Interviewer: The target is a PqqD family protein from Microbacterium sp. BH-3-3-3.

Target sequence: MDMNSDHVLYKMAEIGWVRTGDVVYVTLPAQLRPFAVLQLSETGSAIWELVDGRRRISGIVAETARQWGIDEKDVADAVTSFADALVTQNVLGIRPE

Starting minibinder: QNFIYILKDFPGKFVEDPEEIKKILNKIKEDFKKDPELLEEFKNKNPGPEGLKIMQKRLDSLQ

A model of the two together, with the target as the first chain:
């Protein structure tokens, strides 16, 4: 998947998710694998909450960096990896705008 | 490709153990009982009660 920082991430309509405490739990859409629950890490959960179908990947990077007090260049790879992984699993979608 | 293990370090982990899944789903149900604002937020962020039905169906399938 060729991720572009100008692309917009969105949550696929068929997933269920909830945040309780600092952790997001996601039920995955019909899958190639046995039933499972995706348990996001604390940082993964923070990125997840920023995926609103309107923010570009660059915007998610900027806001994650601001929230955690970290340089954007230190966050960009994590956001891109998050996006690539979850788009590959059909949990998130991506569009140019 | 499978879970590509992106969950090992940063984004999270893919929980496949039926007993852990049962614990997670029961915890979520208890948290909804304790925190009405959490339940309201869940309804607003998911397609209403369908997200809860999906989670409950997964719990029932483990029995």
């Amino acid at each position: 998947m060729d991720m572009n920082s100008d692309h917009v991430l969105y949550k696929m309509a068929e997933i269920g998710w909830v945040r309780t405490g600092d952790v997001v739990y996601v039920t995955l859409p019909a899958q190639l694998r046995p039933f499972a629950v995706l348990q996001l890490s604390e940082t993964g959960s923070a990125i997840w909450e920023l995926v609103d179908g309107r923010r570009r990947i660059s915007g998610i990077v900027a806001e994650t960096a601001r929230q955690w007090g970290i340089d954007e260049k230190d966050v960009a790879d994590a956001v891109t990896s998050f996006a690539d992984a979850l788009v590959t699993q059909n949990v998130l979608g991506i569009r140019p705008e | 490709q499978n879970f590509i293990y992106i969950l090992k370090d940063f984004p999270g982990k893919f929980v496949e153990d039926p007993e852990e899944i049962k614990k997670i789903l029961n915890k979520i149900k208890e948290d909804f009982k304790k925190d009405p604002e959490l339940l309201e937020e869940f309804k607003n962020k998911n397609p209403g009660p369908e997200g809860l039905k999906i989670m409950q169906k997964r719990l029932d399938s483990l029995q």

Designer: Every structure and outcome here is a computed prediction, with nothing measured in a lab.

Interviewer: Tell me what I6L+K13E does to affinity for the target.

Designer: Leaves it about unchanged in the prediction. Leu6 reaches target Thr43, where Ile6 had no steady partner. Glu13 stops packing against target Gln39 but keeps their backbone hydrogen bond, which needs no particular side chain. The starting design remains the reference, meaning the best so far, on which each round builds.

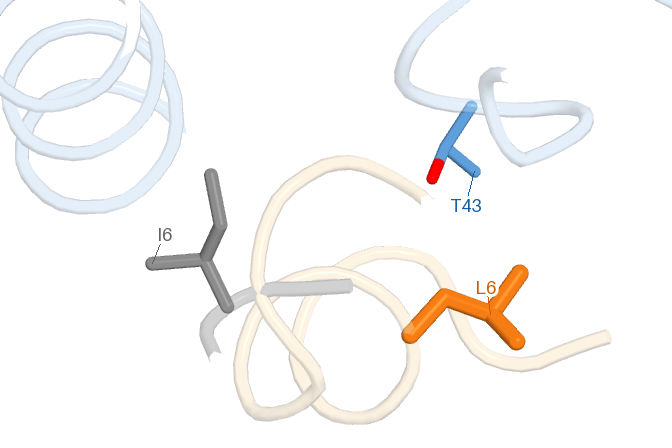
I6L beside target Thr43, with the old side chain gray, the new one orange and target residues blue. Throughout, dashed lines are the polar contacts of just the one model drawn; a bond that most other predictions lack is treated as absent in the text.

Interviewer: Is E16F+I24L favourable or unfavourable for binding?

Designer: Unfavourable, as modelled. Binder Glu16 only grazed target Phe35 and Ala36, while Ile24 rested against target Tyr25. The variant cannot be placed reliably, so there are no new contacts to explain the loss.

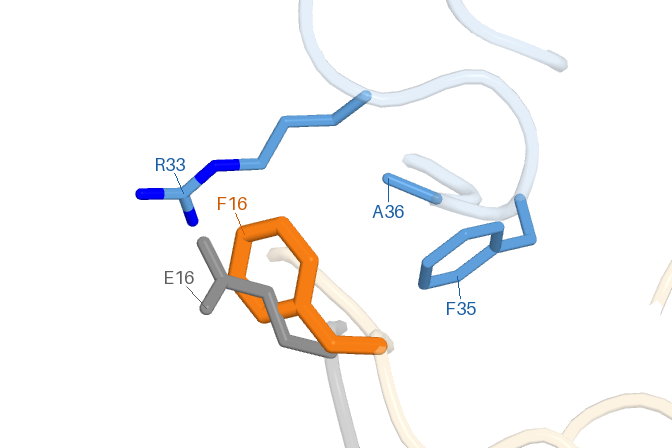
E16F with target Arg33, Phe35 and Ala36.

Interviewer: With I24Y+R58F, would the binder hold the target more firmly?

Designer: No, less firmly, by prediction. Aromatic rings replace Ile24, against target Tyr25, and Arg58, against target Thr27 and Phe35. They may fit poorly, but the binding arrangement is uncertain and neither substitution can be singled out.

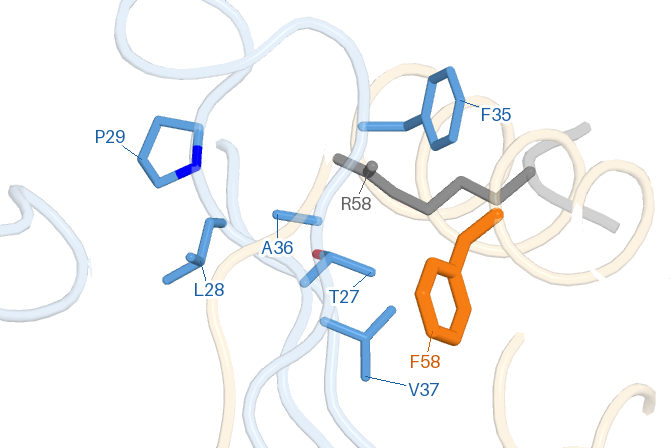
R58F near target Thr27, Leu28, Phe35 and Ala36.

Interviewer: Imagine the reference with only K45N+M55R changed. How would its affinity compare?

Designer: Comparable predicted affinity, so the reference stays. Asn45 still touches target Trp17 but loses lysine's salt bridge to target Glu49. Met55 lay against target Trp17 and Thr27, whereas Arg55 hydrogen-bonds to the target backbone at Ala13 and Ile15. The binder shifts, perhaps trading one set of contacts for an equivalent one.

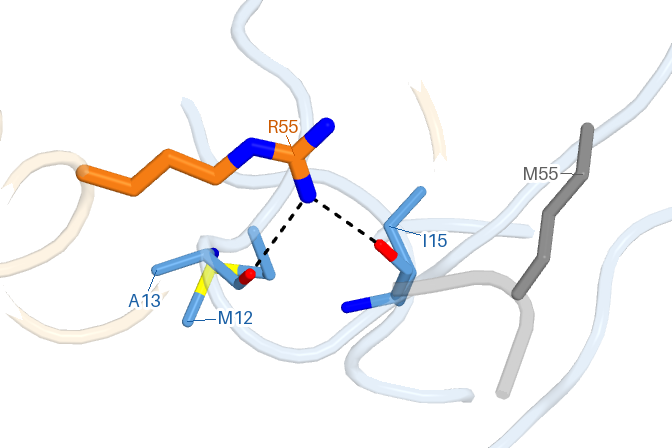
M55R with target Met12, Ala13 and Ile15.

Interviewer: What's the verdict on N2W+F42V?

Designer: Neutral for predicted binding, and not kept. Asn2 had no lasting contact, and Trp2 meets target Trp68 and Ile70. In the third helix, the smaller Val42 gives up phenylalanine's packing against target Trp17 and Val18. The gain and loss may cancel.

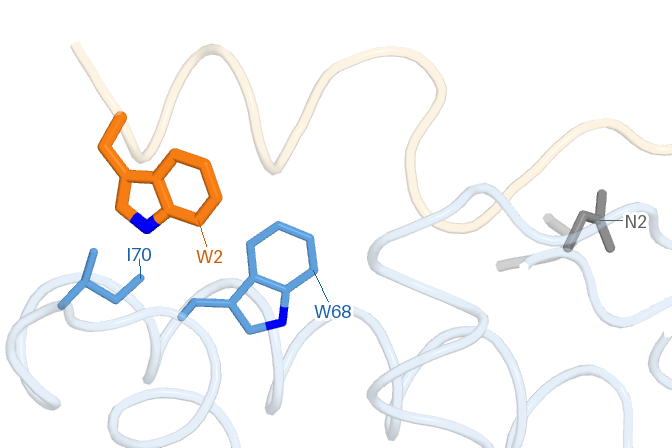
N2W beside target Trp68 and Ile70.

Interviewer: What does R58I do to affinity?

Designer: Leaves it essentially unchanged in the model. Arg58 leaned on target Thr27 and Phe35, and Ile58 has no consistent partner, suggesting that the arginine's packing contributes little. The reference stands.

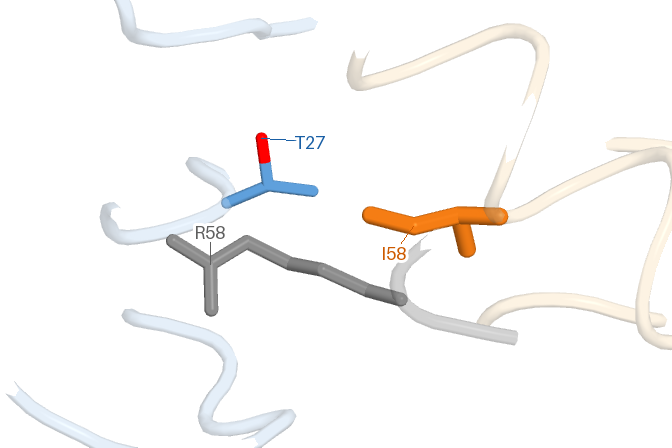
R58I with target Thr27.

Interviewer: State whether S61A is favourable or unfavourable.

Designer: Neither; the prediction looks neutral. Neither serine nor alanine engages the target steadily from this spot in the fourth helix, and the binder keeps Ser61.

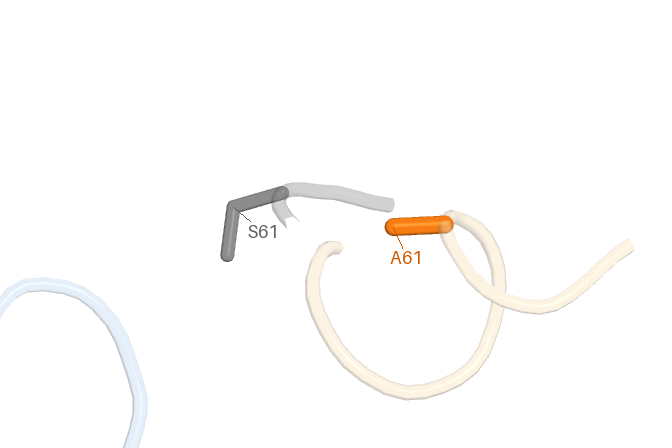
S61A, with no target residue close enough to draw.

Interviewer: Would I21R give a firmer hold?

Designer: Yes, a firmer one is predicted. Ile21, in the second helix, sat against target Ala36 and Val37. Arg21 packs along target Phe35 and Val37 and hydrogen-bonds to the Phe35 backbone, while binder Leu25 also gains contact with that valine. Arginine plausibly suits the site because its hydrocarbon stem preserves packing while its tip reaches a backbone carbonyl. This becomes the reference.

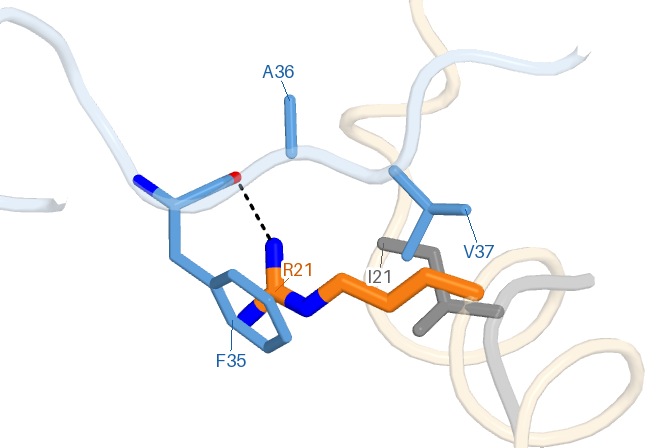
I21R with target Phe35, Ala36 and Val37.

Interviewer: Picture this reference with K13R alone. How does it compare?

Designer: Lower predicted affinity. In the binder's strand, Arg13 retains lysine's backbone pairing and packing with target Gln39, and adds another hydrogen bond to it. The contacts don't explain the decline; an extra hydrogen bond is no guarantee of improvement.

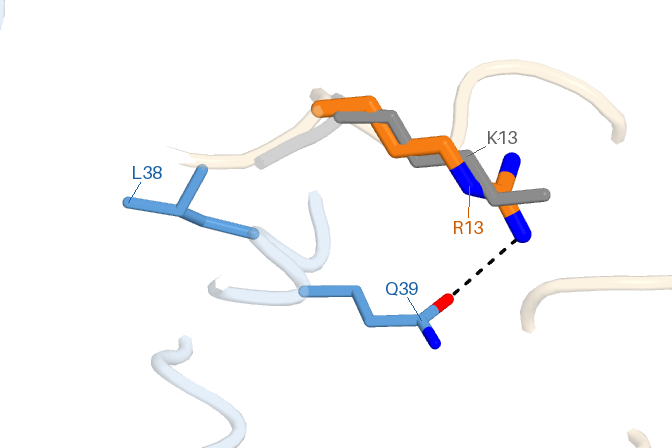
K13R beside target Leu38 and Gln39.

Interviewer: And the verdict on F3L+D31N?

Designer: Unfavourable, with weaker binding expected. Phe3 nestled against target Trp68, Ile70 and Val75, while Leu3 merely brushes target Asp74. Asn31 loses aspartate's hydrogen bond to target Thr20. The binder also shifts, separating its Ile28 and Phe32 from target Tyr25 and Val18, respectively. Either substitution could be responsible.

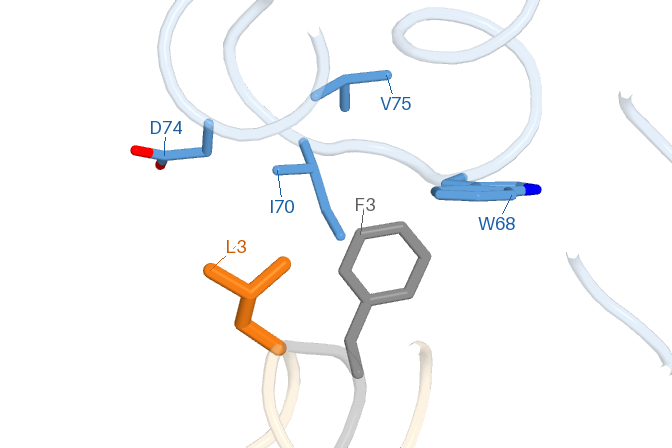
F3L with target Trp68, Ile70, Asp74 and Val75.

Interviewer: Tell me what K13R+R58Q does to affinity.

Designer: Lowers it, according to the prediction. Arg13 again adds a hydrogen bond to target Gln39. Gln58 keeps arginine's contact with target Phe35 and adds target Thr27. Since K13R fares worse alone, it may account for this loss, leaving glutamine's own effect unclear.

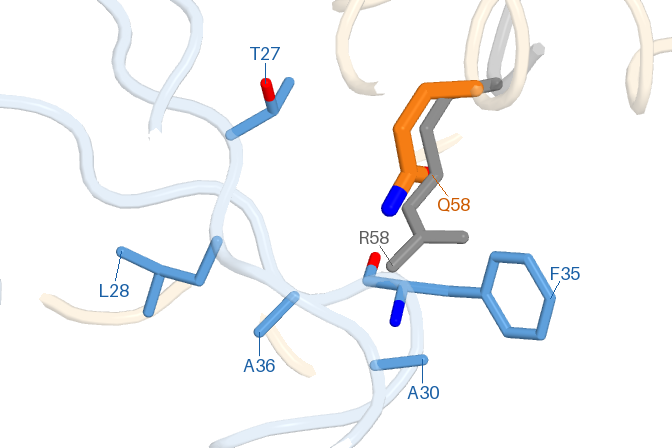
R58Q near target Thr27, Leu28, Phe35 and Ala36.

Interviewer: Is E16R+L38M favourable or unfavourable?

Designer: Strongly unfavourable in the model. Binder position 16 skims target Phe35 and Ala36 before and after, but its charge reverses. Leu38 packed against target Val18, which the more flexible Met38 scarcely reaches, and binder Pro47 leaves target Met12 and Ala13. Charge, looser packing or both could matter.

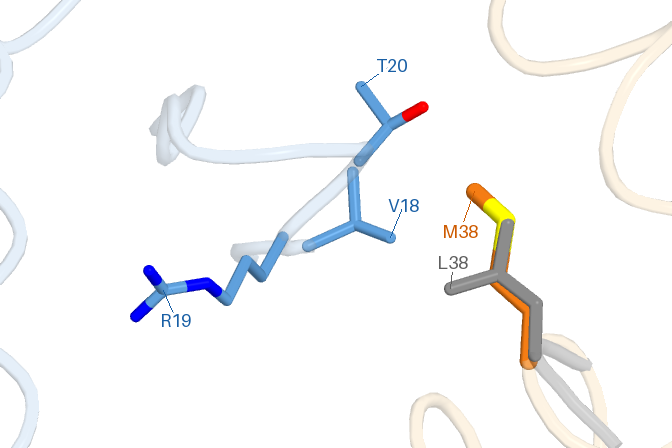
L38M with target Val18, Arg19 and Thr20.

Interviewer: Would the binder hold on more firmly with R21M?

Designer: No, less firmly, as computed. Met21 covers target Phe35, Ala36 and Val37 but cannot donate arginine's hydrogen bond, and binder Leu25 loses its contact with the valine. With both isoleucine and methionine behind arginine, hydrophobic packing alone seems to offer less here.

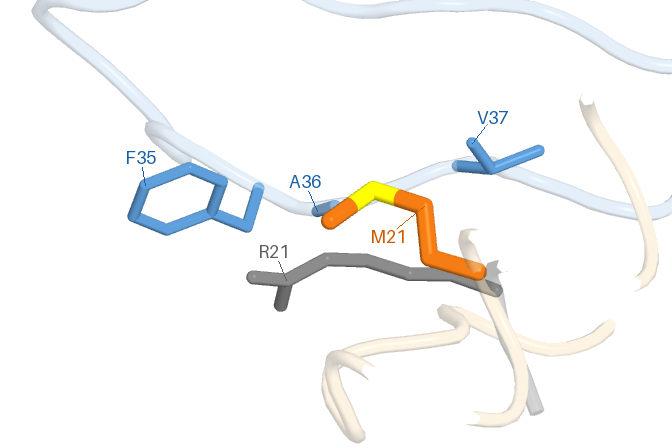
R21M beside target Phe35, Ala36 and Val37.

Interviewer: Suppose the only difference is F14H. How would affinity compare?

Designer: Far lower than the reference, by prediction. Phe14, in the binder's strand, packed against target Leu28, Leu38 and Gln89. His14 hydrogen-bonds to that glutamine and touches target Arg33 and Leu38, but loses Leu28. A smaller, polar ring is probably a poor match for these leucines.

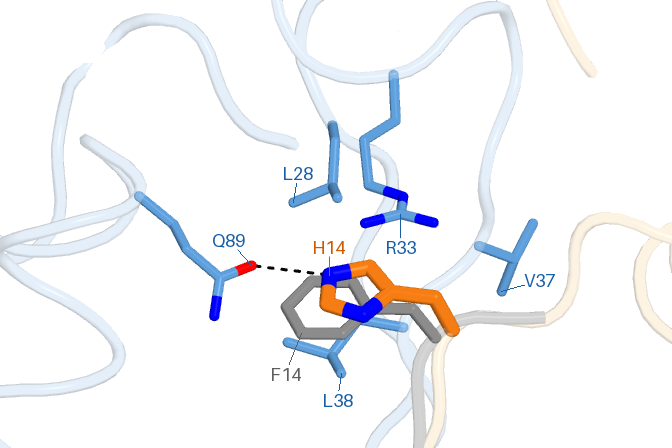
F14H among target Leu28, Arg33, Leu38 and Gln89.

Interviewer: What's the verdict on P11F+I54T?

Designer: Favourable: predicted binding improves greatly, making this the reference. Pro11, in a loop, touched target Phe82, Ala85 and Leu86. Phe11 keeps the backbone pairing with target Ser41 and settles among target Thr43, Gly44, Ile47, Ala78 and Phe82, apparently filling a largely hydrophobic pocket between helices.

In the fourth helix, Ile54 simply lay against target Glu14. Thr54 hydrogen-bonds to that residue's backbone and packs against target Thr27, Leu28 and Pro29, which suits a side chain with both a hydroxyl and a methyl group. This round cannot divide the credit.

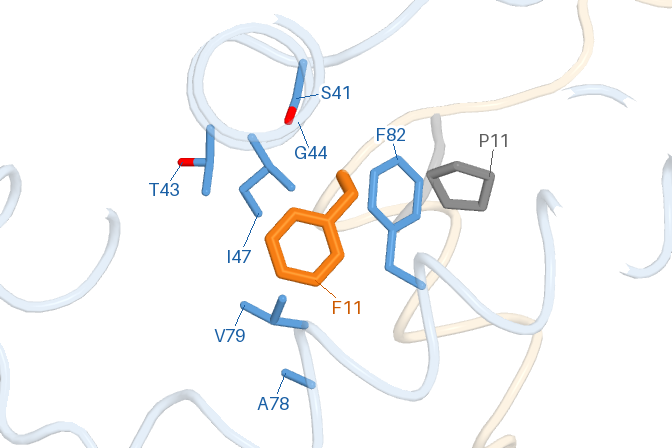
P11F among target Ser41, Thr43, Gly44, Ile47, Ala78 and Phe82.

Interviewer: What does L25I do to affinity?

Designer: Lowers it sharply in the prediction. Leu25 rested on target Val37, and with Ile25 no dependable bound arrangement emerges. Isoleucine branches closer to the backbone, which might upset the packing of the second helix, though no contacts confirm that.

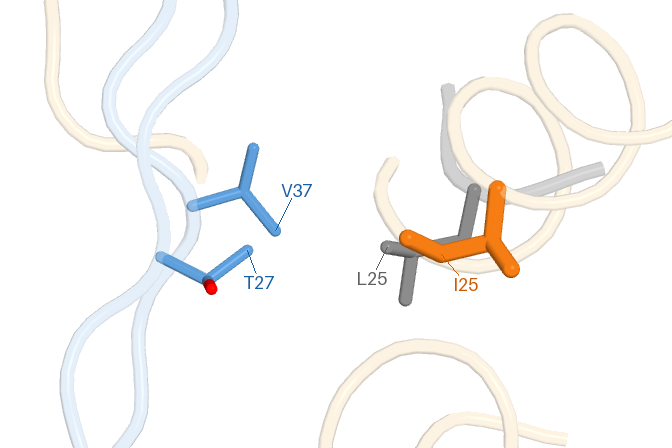
L25I with target Thr27 and Val37.

Interviewer: State whether I6Y is favourable or unfavourable.

Designer: Neither; modelled binding is about the same. Like Ile6, Tyr6 in the first helix finds no stable partner on the target, and the reference is unchanged.

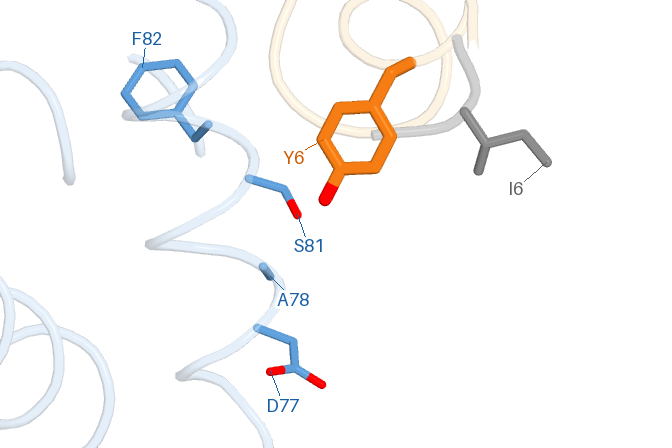
I6Y near target Asp77, Ala78, Ser81 and Phe82.

Interviewer: With G48D+R58Q, would the hold be firmer?

Designer: Yes, it is predicted to be, and both are carried forward. Asp48 packs against target Ala13, which the loop's glycine hardly reached. Gln58 keeps arginine's packing against target Thr27, but hydrogen-bonds to the target backbone at Leu28 and Ala36 instead of Arg33. A shorter amide that both donates and accepts hydrogen bonds may fit there, although neither substitution is tested alone.

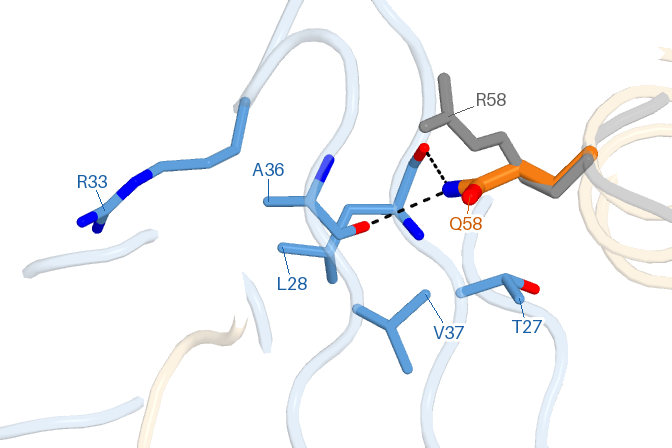
R58Q with target Thr27, Leu28, Arg33 and Ala36.

Interviewer: Which design is best overall?

Designer: The one carrying P11F+I21R+G48D+I54T+R58Q. It is predicted to bind far better than the start, with a confidently modelled interface.

Its sequence: QNFIYILKDFFGKFVEDPEERKKILNKIKEDFKKDPELLEEFKNKNPDPEGLKTMQKQLDSLQ

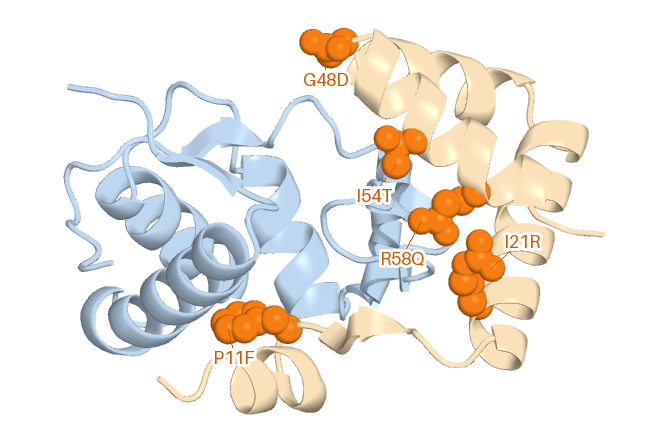
The whole final complex, with the target pale blue, the binder pale orange and side chains that differ from the start as orange spheres.

Interviewer: What does this target want from a binder?

Designer: The predictions favour backbone pairing from binder positions 11, 13 and 15 to target Ser41, Gln39 and Val37, supported by aromatic packing. Binder Phe14 covers target Leu28 and Leu38, and Phe11 sits by target Ile47 and Phe82. Near target Val37, they favour leucine at binder position 25 and arginine at 21, although the arginine's hydrogen bond is absent from the final model.

Binder Ile24, Ile28, Phe32, Leu38, Phe42 and Met55 supply a hydrophobic face over target Trp17, Val18 and Tyr25. Nearby, the best design uses polar Thr54 and Gln58 to bond to the target's backbone, with Asp48 against target Ala13. The support for those three, and for binder Phe11, comes only from paired substitutions.

In the binder, the predictions argue against histidine at 14, isoleucine at 25, arginine at 13, and methionine or isoleucine at 21. They also suggest caution in replacing Glu16, which ends up in a salt bridge with target Arg33: both pairs that replace it fare worse.